# Minibinder variants against a Thermoproteaceae nucleotidyl transferase domain protein

The target is a polymerase nucleotidyl transferase domain-containing protein from Thermoproteaceae.

Target sequence: MCLQYLLARRRVLENWREYVEALCAVAKALLGKARVIVFGSVARGDWAPDSDIDVLIVSPNAPDDPWKRAEISLTLKDAAGEASSVLELHIVTPRQYEDWYKKFIDAEVKIC

Starting binder sequence: MEEYRAIFPSPSDRPRFSTYVDAHIRERDGRYWAAAETVLLPKGVEPTPETVRRGGYTGPVRAELTRAEAERLRADEAALARFAEDLLRENR

In silico complex, binder last:
Amino acid sequence: MCLQYLLARRRVLENWREYVEALCAVAKALLGKARVIVFGSVARGDWAPDSDIDVLIVSPNAPDDPWKRAEISLTLKDAAGEASSVLELHIVTPRQYEDWYKKFIDAEVKIC
Amino acid sequence: MEEYRAIFPSPSDRPRFSTYVDAHIRERDGRYWAAAETVLLPKGVEPTPETVRRGGYTGPVRAELTRAEAERLRADEAALARFAEDLLRENR
């Protein structure tokens, strides 16, 4: 595993909020209404260098078509630059967030 | 032109969810495409088209296929499962 890869991941994880905040405008441009929420080890504050940043993109306009979700994810990851490989994106409706994620996640940080 | 879909179990260390790969193959405008994403269902929930539709999703990816790849993957679900897992891993 390349040292540059590990150093880049550490830099992203150490500055995770800044990288995720940059997604807010793009998510809103793609979906109109959108909330961006971080959960998982990053939200708990116990991440390790091999952790991902679990990011919820919550929108009533989140598509149920996997092809459209893939296009949105690609655009968000392109906008994320070096954070792209660290981000784990969850593109969901408010119902999916309330009925699924909120019930099962133990920590969250609202970004926008 | 008909879209091909298959759902496979996926290894996961998530404590509250079982994970699955939902994979699709589609021909469009003479080009062939695969899409895949990880679906999260509460433990004990069977993966059906209905439960998957209401589930959590992460990691959506797509890739272009050659015609030969699309035909092979439609004919061999084990090959499709491996391809989809690799695609999800490579595009993290």

Every structure and effect described here comes from computational prediction rather than measurement.

## The binder's tail and the target's aromatic patches

Arg92 ends the binder chain and forms salt bridges with target Asp52 and Glu88. How does Arg92→Tyr compare with the starting design?

Result: The variant ranks far lower, so the starting design remains the parent sequence, on which the next replacement is made. No reliable binding pose emerges. Tyrosine has no positive charge, which probably makes it a poor partner for these acidic residues.

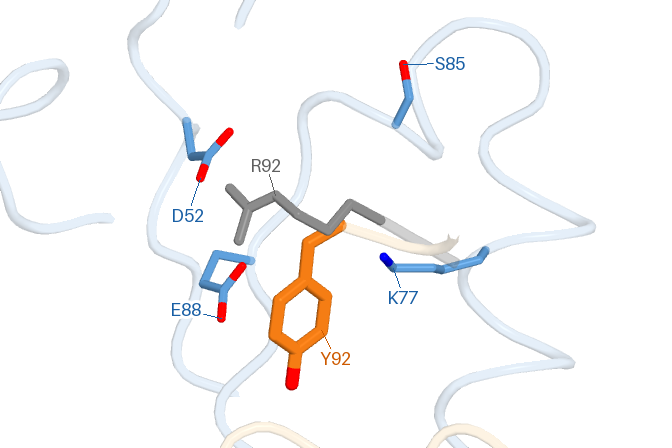
Arg92→Tyr is overlaid on the parent's pose, with the old side chain in gray, the new one in orange, and target Asp52, Lys77, Ser85 and Glu88 in blue. Here and below, any dashes link polar atoms that lie close in one sampled model; the text goes by what most predictions agree on, which may be fewer bonds.

Pro42, in the binder's third strand, rests against target Trp100 and Phe104. What does Pro42→Val do?

Result: It underperforms in silico and is dropped. The variant's placement on the target is uncertain. Valine is also nonpolar, so the loss may reflect proline's ring, which sits well against aromatic faces and restrains the backbone.

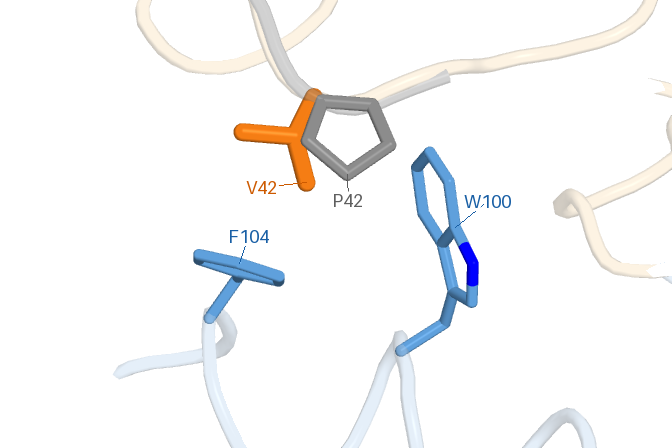
Pro42→Val is shown beside target Trp100 and Phe104.

Arg26, in the binder's second strand, lies against Trp67 on a target helix. How does Arg26→Asn fare?

Result: It ranks far worse, and the parent sequence stands. The complex cannot be modelled with confidence. Arginine can lay its long chain and flat, charged tip along a tryptophan ring, a contact that the short, neutral asparagine is unlikely to reproduce.

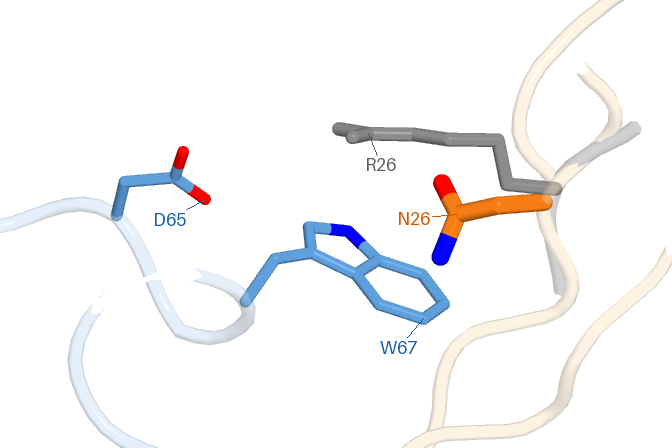
Arg26→Asn is overlaid on the parent's pose near target Asp65 and Trp67.

Arg92→Met puts a flexible, uncharged side chain where the binder's tail pairs with target Asp52 and Glu88. What follows?

Result: The replacement is predicted to impair binding severely and is discarded. The prediction offers no dependable pose. Methionine keeps much of arginine's reach, so this outcome and that of tyrosine together suggest that the position needs its charge.

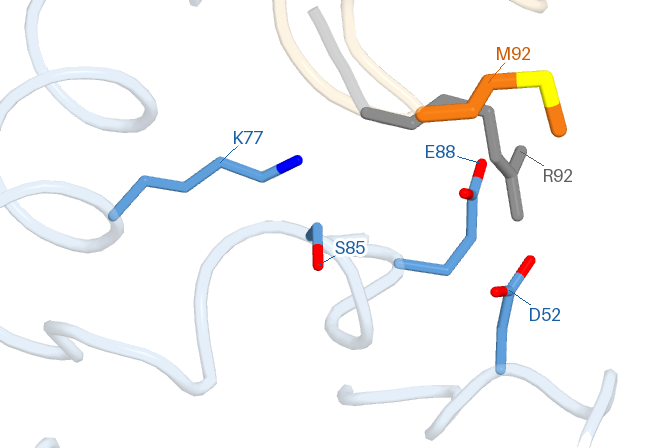
Arg92→Met is overlaid on the parent's pose among target Asp52, Lys77, Ser85 and Glu88.

Leu41, in the binder's third strand, makes no consistent contact with the target. What is the effect of Leu41→Gly?

Result: The ranking hardly moves, and leucine stays. Gly41 grazes target Trp100 and Phe104. Binder Arg16 leaves target Phe104 for a salt bridge with target Asp106, while coming near the like charge of target Arg44, and binder Phe17 meets target Phe39. Hydrogen bonds disappear between binder Glu3 and target Trp67 and between the binder's Arg54 backbone and target Trp100. These gains and losses may roughly cancel.

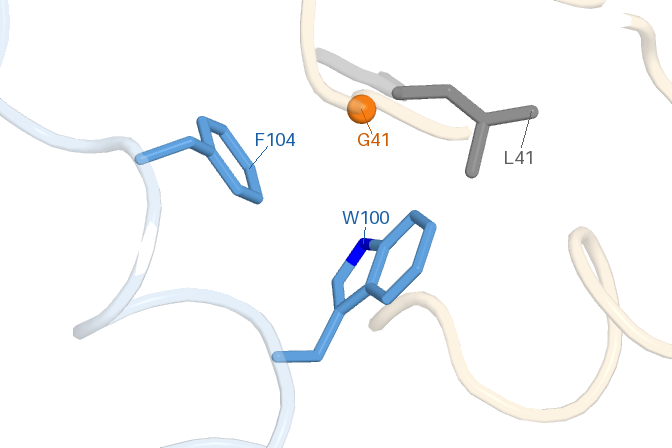
Leu41→Gly is shown near target Trp100 and Phe104, with the parent binder overlaid on the variant's pose.

## Around target Trp67, Arg69 and Trp100

Ala34, in the binder's third strand, only brushes target Trp67. Where does Ala34→Ile rank?

Result: It ranks higher and becomes the parent sequence. Ile34 has the same marginal contact, so the interface does not explain the gain. Isoleucine branches at its beta carbon and favors strands, so it may steady this part of the binder's sheet.

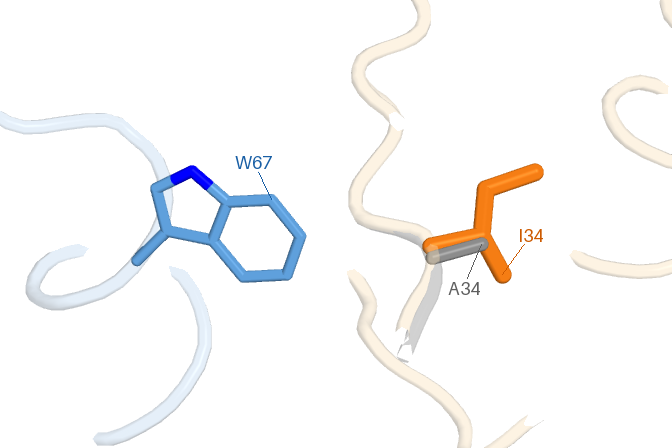
Ala34→Ile is shown next to target Trp67.

Binder Arg26 leans on the ring of target Trp67. What happens when Arg26→Trp sets another aromatic ring there?

Result: The variant underperforms by a wide margin in silico and is set aside. Its pose is too uncertain for contacts to be read. With both a small and a large neutral residue faring poorly, arginine's charge or particular shape seems important.

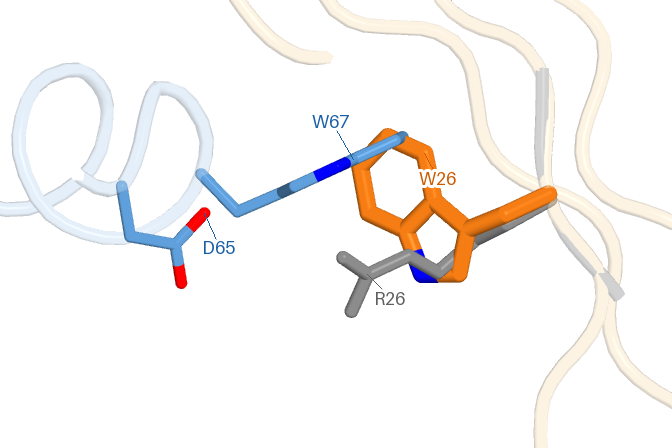
Arg26→Trp is overlaid on the parent's pose beside target Asp65 and Trp67.

Binder Ile34 is just within reach of target Trp67. How does Ile34→Leu, an exchange between isomers, compare?

Result: Leucine ranks far lower, so Ile34 is retained. Contact with the target stays faint and cannot account for the drop. Leucine branches farther from the backbone and favors strands less, which points to a possible effect on the binder's own fold.

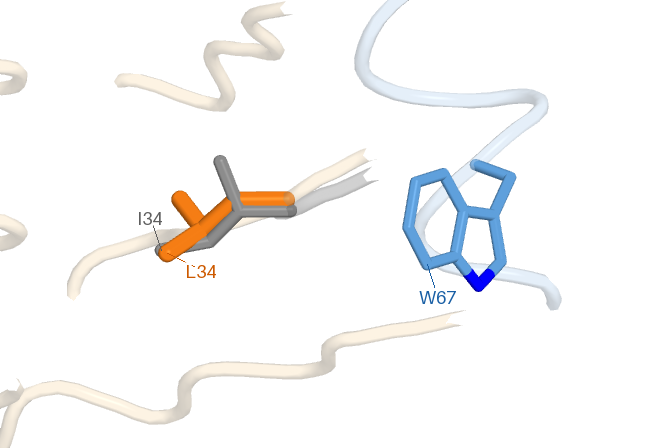
Ile34→Leu is shown with target Trp67.

Arg54, in the binder's first helix, makes only glancing contact with target Trp100 in the parent sequence. What does Arg54→Lys change?

Result: The variant ranks about level and is not adopted. The Lys54 backbone hydrogen-bonds to target Trp100, while binder Arg92 loses its salt bridge to target Glu88. Arginine and lysine are both long and positive, which may make them interchangeable at position 54.

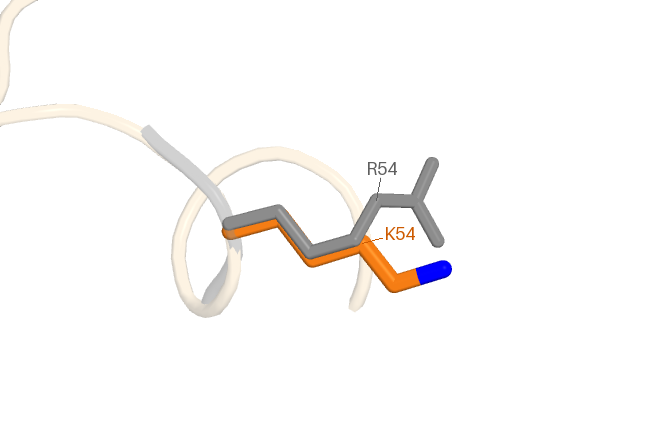
Arg54→Lys is shown with no target residue close enough to be drawn.

Glu37, in the binder's third strand, forms a salt bridge with target Arg69. What comes of Glu37→Arg?

Result: This replacement is predicted to impair binding sharply, and Glu37 stays. The binder has no trustworthy placement. Reversing the charge probably turns attraction to target Arg69 into repulsion.

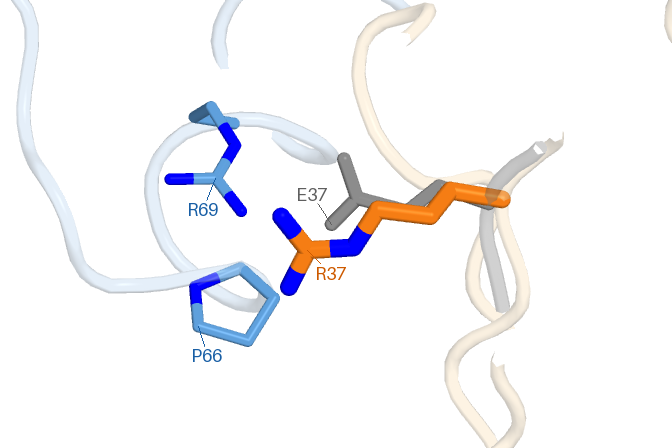
Glu37→Arg is overlaid on the parent's pose near target Pro66 and Arg69.

## The target's Glu88 strand and Trp67 helix

Thr58, in the binder's fourth strand, sits against target Glu88 and His90 and hydrogen-bonds to both, as well as to the backbone of target Leu89. How does Thr58→Ala fare?

Result: It outperforms the parent sequence in silico and is carried forward. Ala58 keeps the packing against target Glu88 and His90 without the hydrogen bonds. Those bonds may not repay the cost of stripping water from threonine's hydroxyl, or a smaller side chain may simply fit better where the binder and target strands meet.

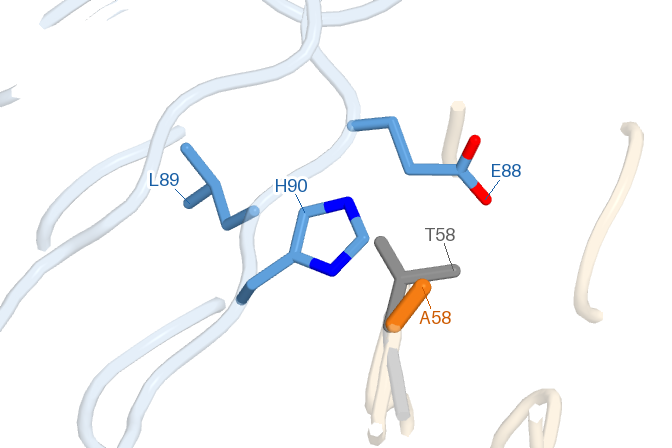
Thr58→Ala is shown against target Glu88, Leu89 and His90.

Ala35, in the binder's third strand, nestles against target Trp67. What is the outcome of Ala35→Trp?

Result: The variant ranks worse, and alanine is kept. Trp35 contacts target Pro66 and Trp67. Binder Pro60 also reaches target Pro66, and binder Arg62 gains contact with target Trp67 and a salt bridge with target Glu71. However, binder Glu3 loses its hold on target Trp67, and binder His24 parts from target Pro66. The bulky ring probably disturbs a pocket that alanine leaves open.

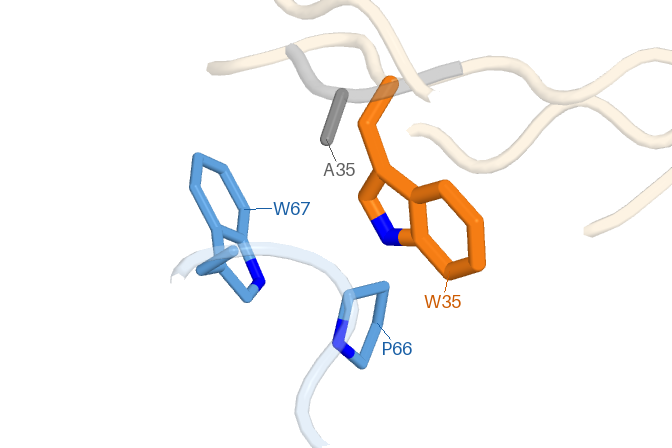
Ala35→Trp is shown beside target Pro66 and Trp67.

Thr38, farther along the same binder strand, has no lasting contact with the target. What does Thr38→Arg do?

Result: It is predicted to improve binding and joins the parent sequence. Arg38 only skims target Glu88, with no salt bridge, so direct contact explains little. Longer-range attraction to this acidic part of the target is one possible reason.

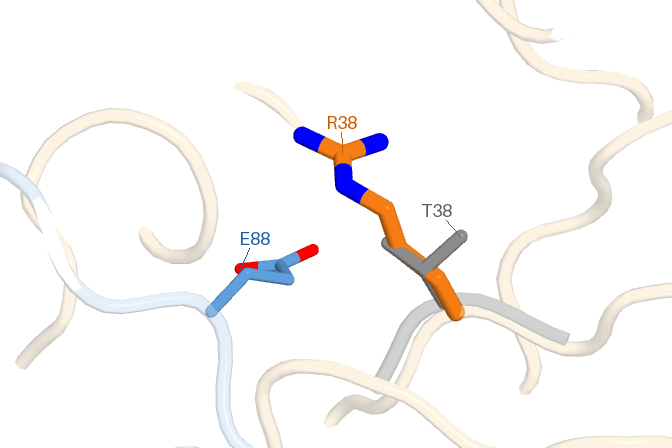
Thr38→Arg is shown near target Glu88.

Arg26→Ile places a branched, nonpolar residue where the binder's arginine flanks target Trp67. How does it rank?

Result: It ranks far lower, leaving the parent sequence unchanged. Ile26 still touches target Trp67, but binder Glu3 and His24 lose their contacts with that ring. Binder Arg62 gains contact with it and a salt bridge to target Glu71, and the binder's Arg54 backbone hydrogen-bonds to target Trp100. Taken with asparagine and tryptophan, this suggests that arginine supplies a cation–π attraction or helps organize its neighbors around the ring.

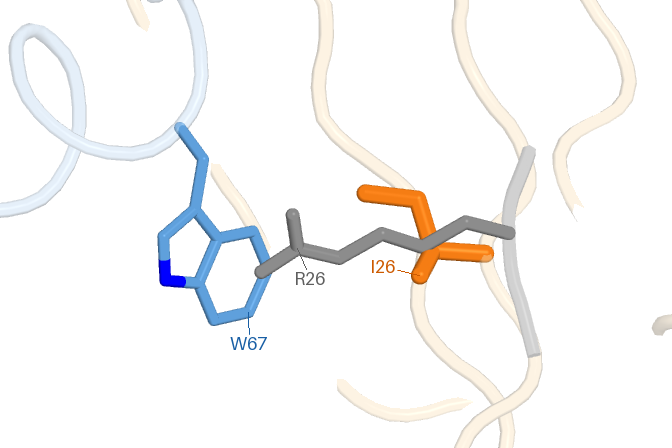
Arg26→Ile is shown against target Trp67.

## The Trp100 patch, the tail and the paired strands

In the current parent sequence, binder Leu41 lies at the fringe of target Trp100. What follows from Leu41→Ile?

Result: The ranking is essentially unchanged, and leucine remains. Ile41 is similarly peripheral. Binder Arg92 gains a backbone-to-backbone hydrogen bond with target Ser85, while binder Leu40 loses contact with target Trp100 and the binder's Pro60 backbone loses its hydrogen bond to target Ser73. Since glycine also makes little difference, side chain 41 probably contributes little.

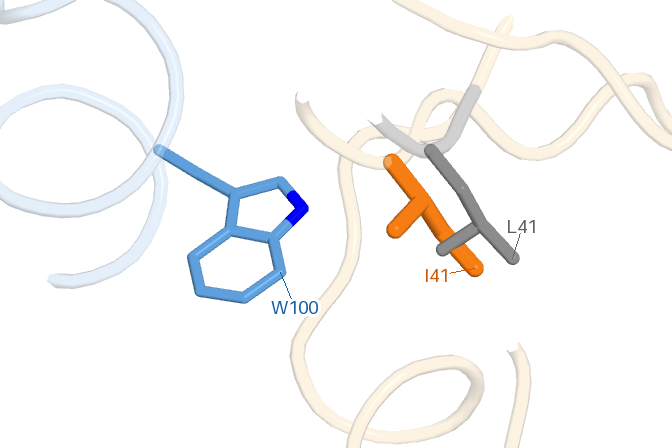
Leu41→Ile is shown near target Trp100.

Next door in the binder's third strand, Leu40 presses against target Trp100. How does Leu40→Phe compare?

Result: It ranks about the same and is not taken forward. Phe40 reaches target His90 as well as Trp100. Leucine may already provide the useful nonpolar cover, leaving little for a larger ring to add.

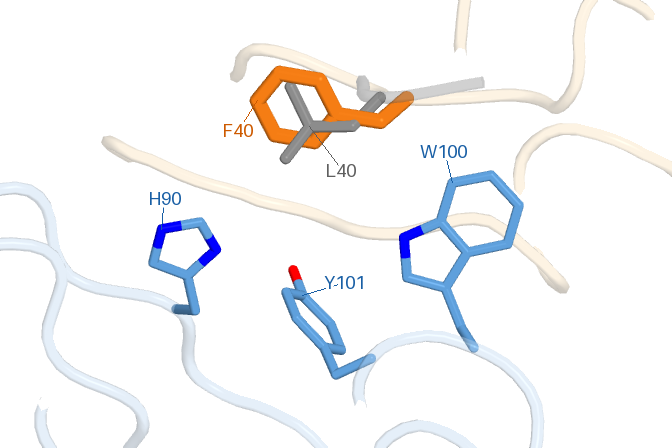
Leu40→Phe is shown among target His90, Trp100 and Tyr101.

Asn91, in the binder's tail, hydrogen-bonds to target Lys77 and the backbone of target Ser85. What is the effect of Asn91→Trp?

Result: Predicted binding changes little, so Asn91 stays. Trp91 lies against target Leu74, and its backbone hydrogen-bonds to target Lys77. The new nonpolar contact may offset the loss of asparagine's side-chain bonds.

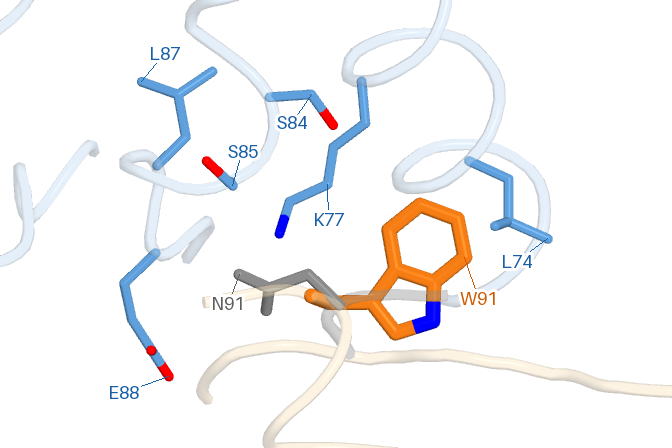
Asn91→Trp is shown with target Leu74, Lys77, Ser84, Ser85, Leu87 and Glu88.

Binder Ala58 is in contact with target Glu88 and His90. What happens with Ala58→Arg?

Result: The variant underperforms heavily in silico and is rejected. Arg58 keeps those contacts and adds a salt bridge to target Glu88, so the contacts alone do not explain the fall. Alanine outranks both threonine and arginine, suggesting that bulk is costly here, perhaps because it strains the adjacent backbone pairing of binder Gly59 with target Leu89.

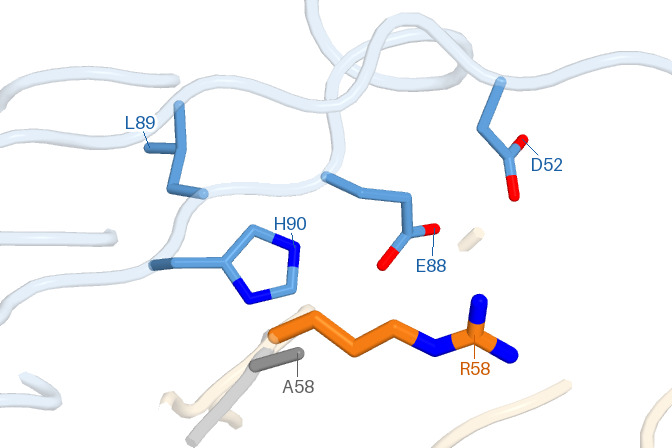
Ala58→Arg is shown with target Asp52, Glu88, Leu89 and His90.

## The whole interface

The best design carries Ala34→Ile, Thr58→Ala and Thr38→Arg. It ranks far higher than the starting design, and its interface is predicted with confidence.

Best binder sequence: MEEYRAIFPSPSDRPRFSTYVDAHIRERDGRYWIAAERVLLPKGVEPTPETVRRGGYAGPVRAELTRAEAERLRADEAALARFAEDLLRENR

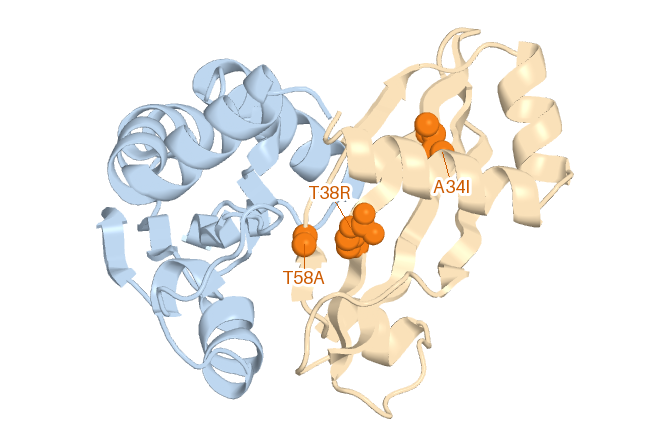
The whole complex shows the target in pale blue and the binder in pale orange, with the side chains that differ from the start as orange spheres.

Around target Trp67, the predictions favor a pocket made of binder Glu3, His24, Arg26, Trp33 and Ala35, with arginine kept at 26 and a small residue at 35. They also favor complementary charges: binder Glu37 opposite target Arg69, and binder Arg92 near acidic target residues, its partner in the best design being Asp78.

Along the target strand from Glu88 to His90, binder Tyr57 and Gly59 supply backbone hydrogen bonds, and a compact alanine is preferred between them. Target Trp100 and Phe104 are covered by binder Arg16, Phe17, Leu40 and Pro42, with proline preferred to valine at 42 and either leucine or phenylalanine accepted at 40. Binder Ile34 and Arg38 are favored despite scant contact, while positions 41, 54 and 91 tolerate the replacements tried.

The predictions argue against neutral residues at binder positions 26 and 92, a positive charge at 37, leucine at 34, and bulky side chains at 35 or 58, even when that bulk brings new contacts.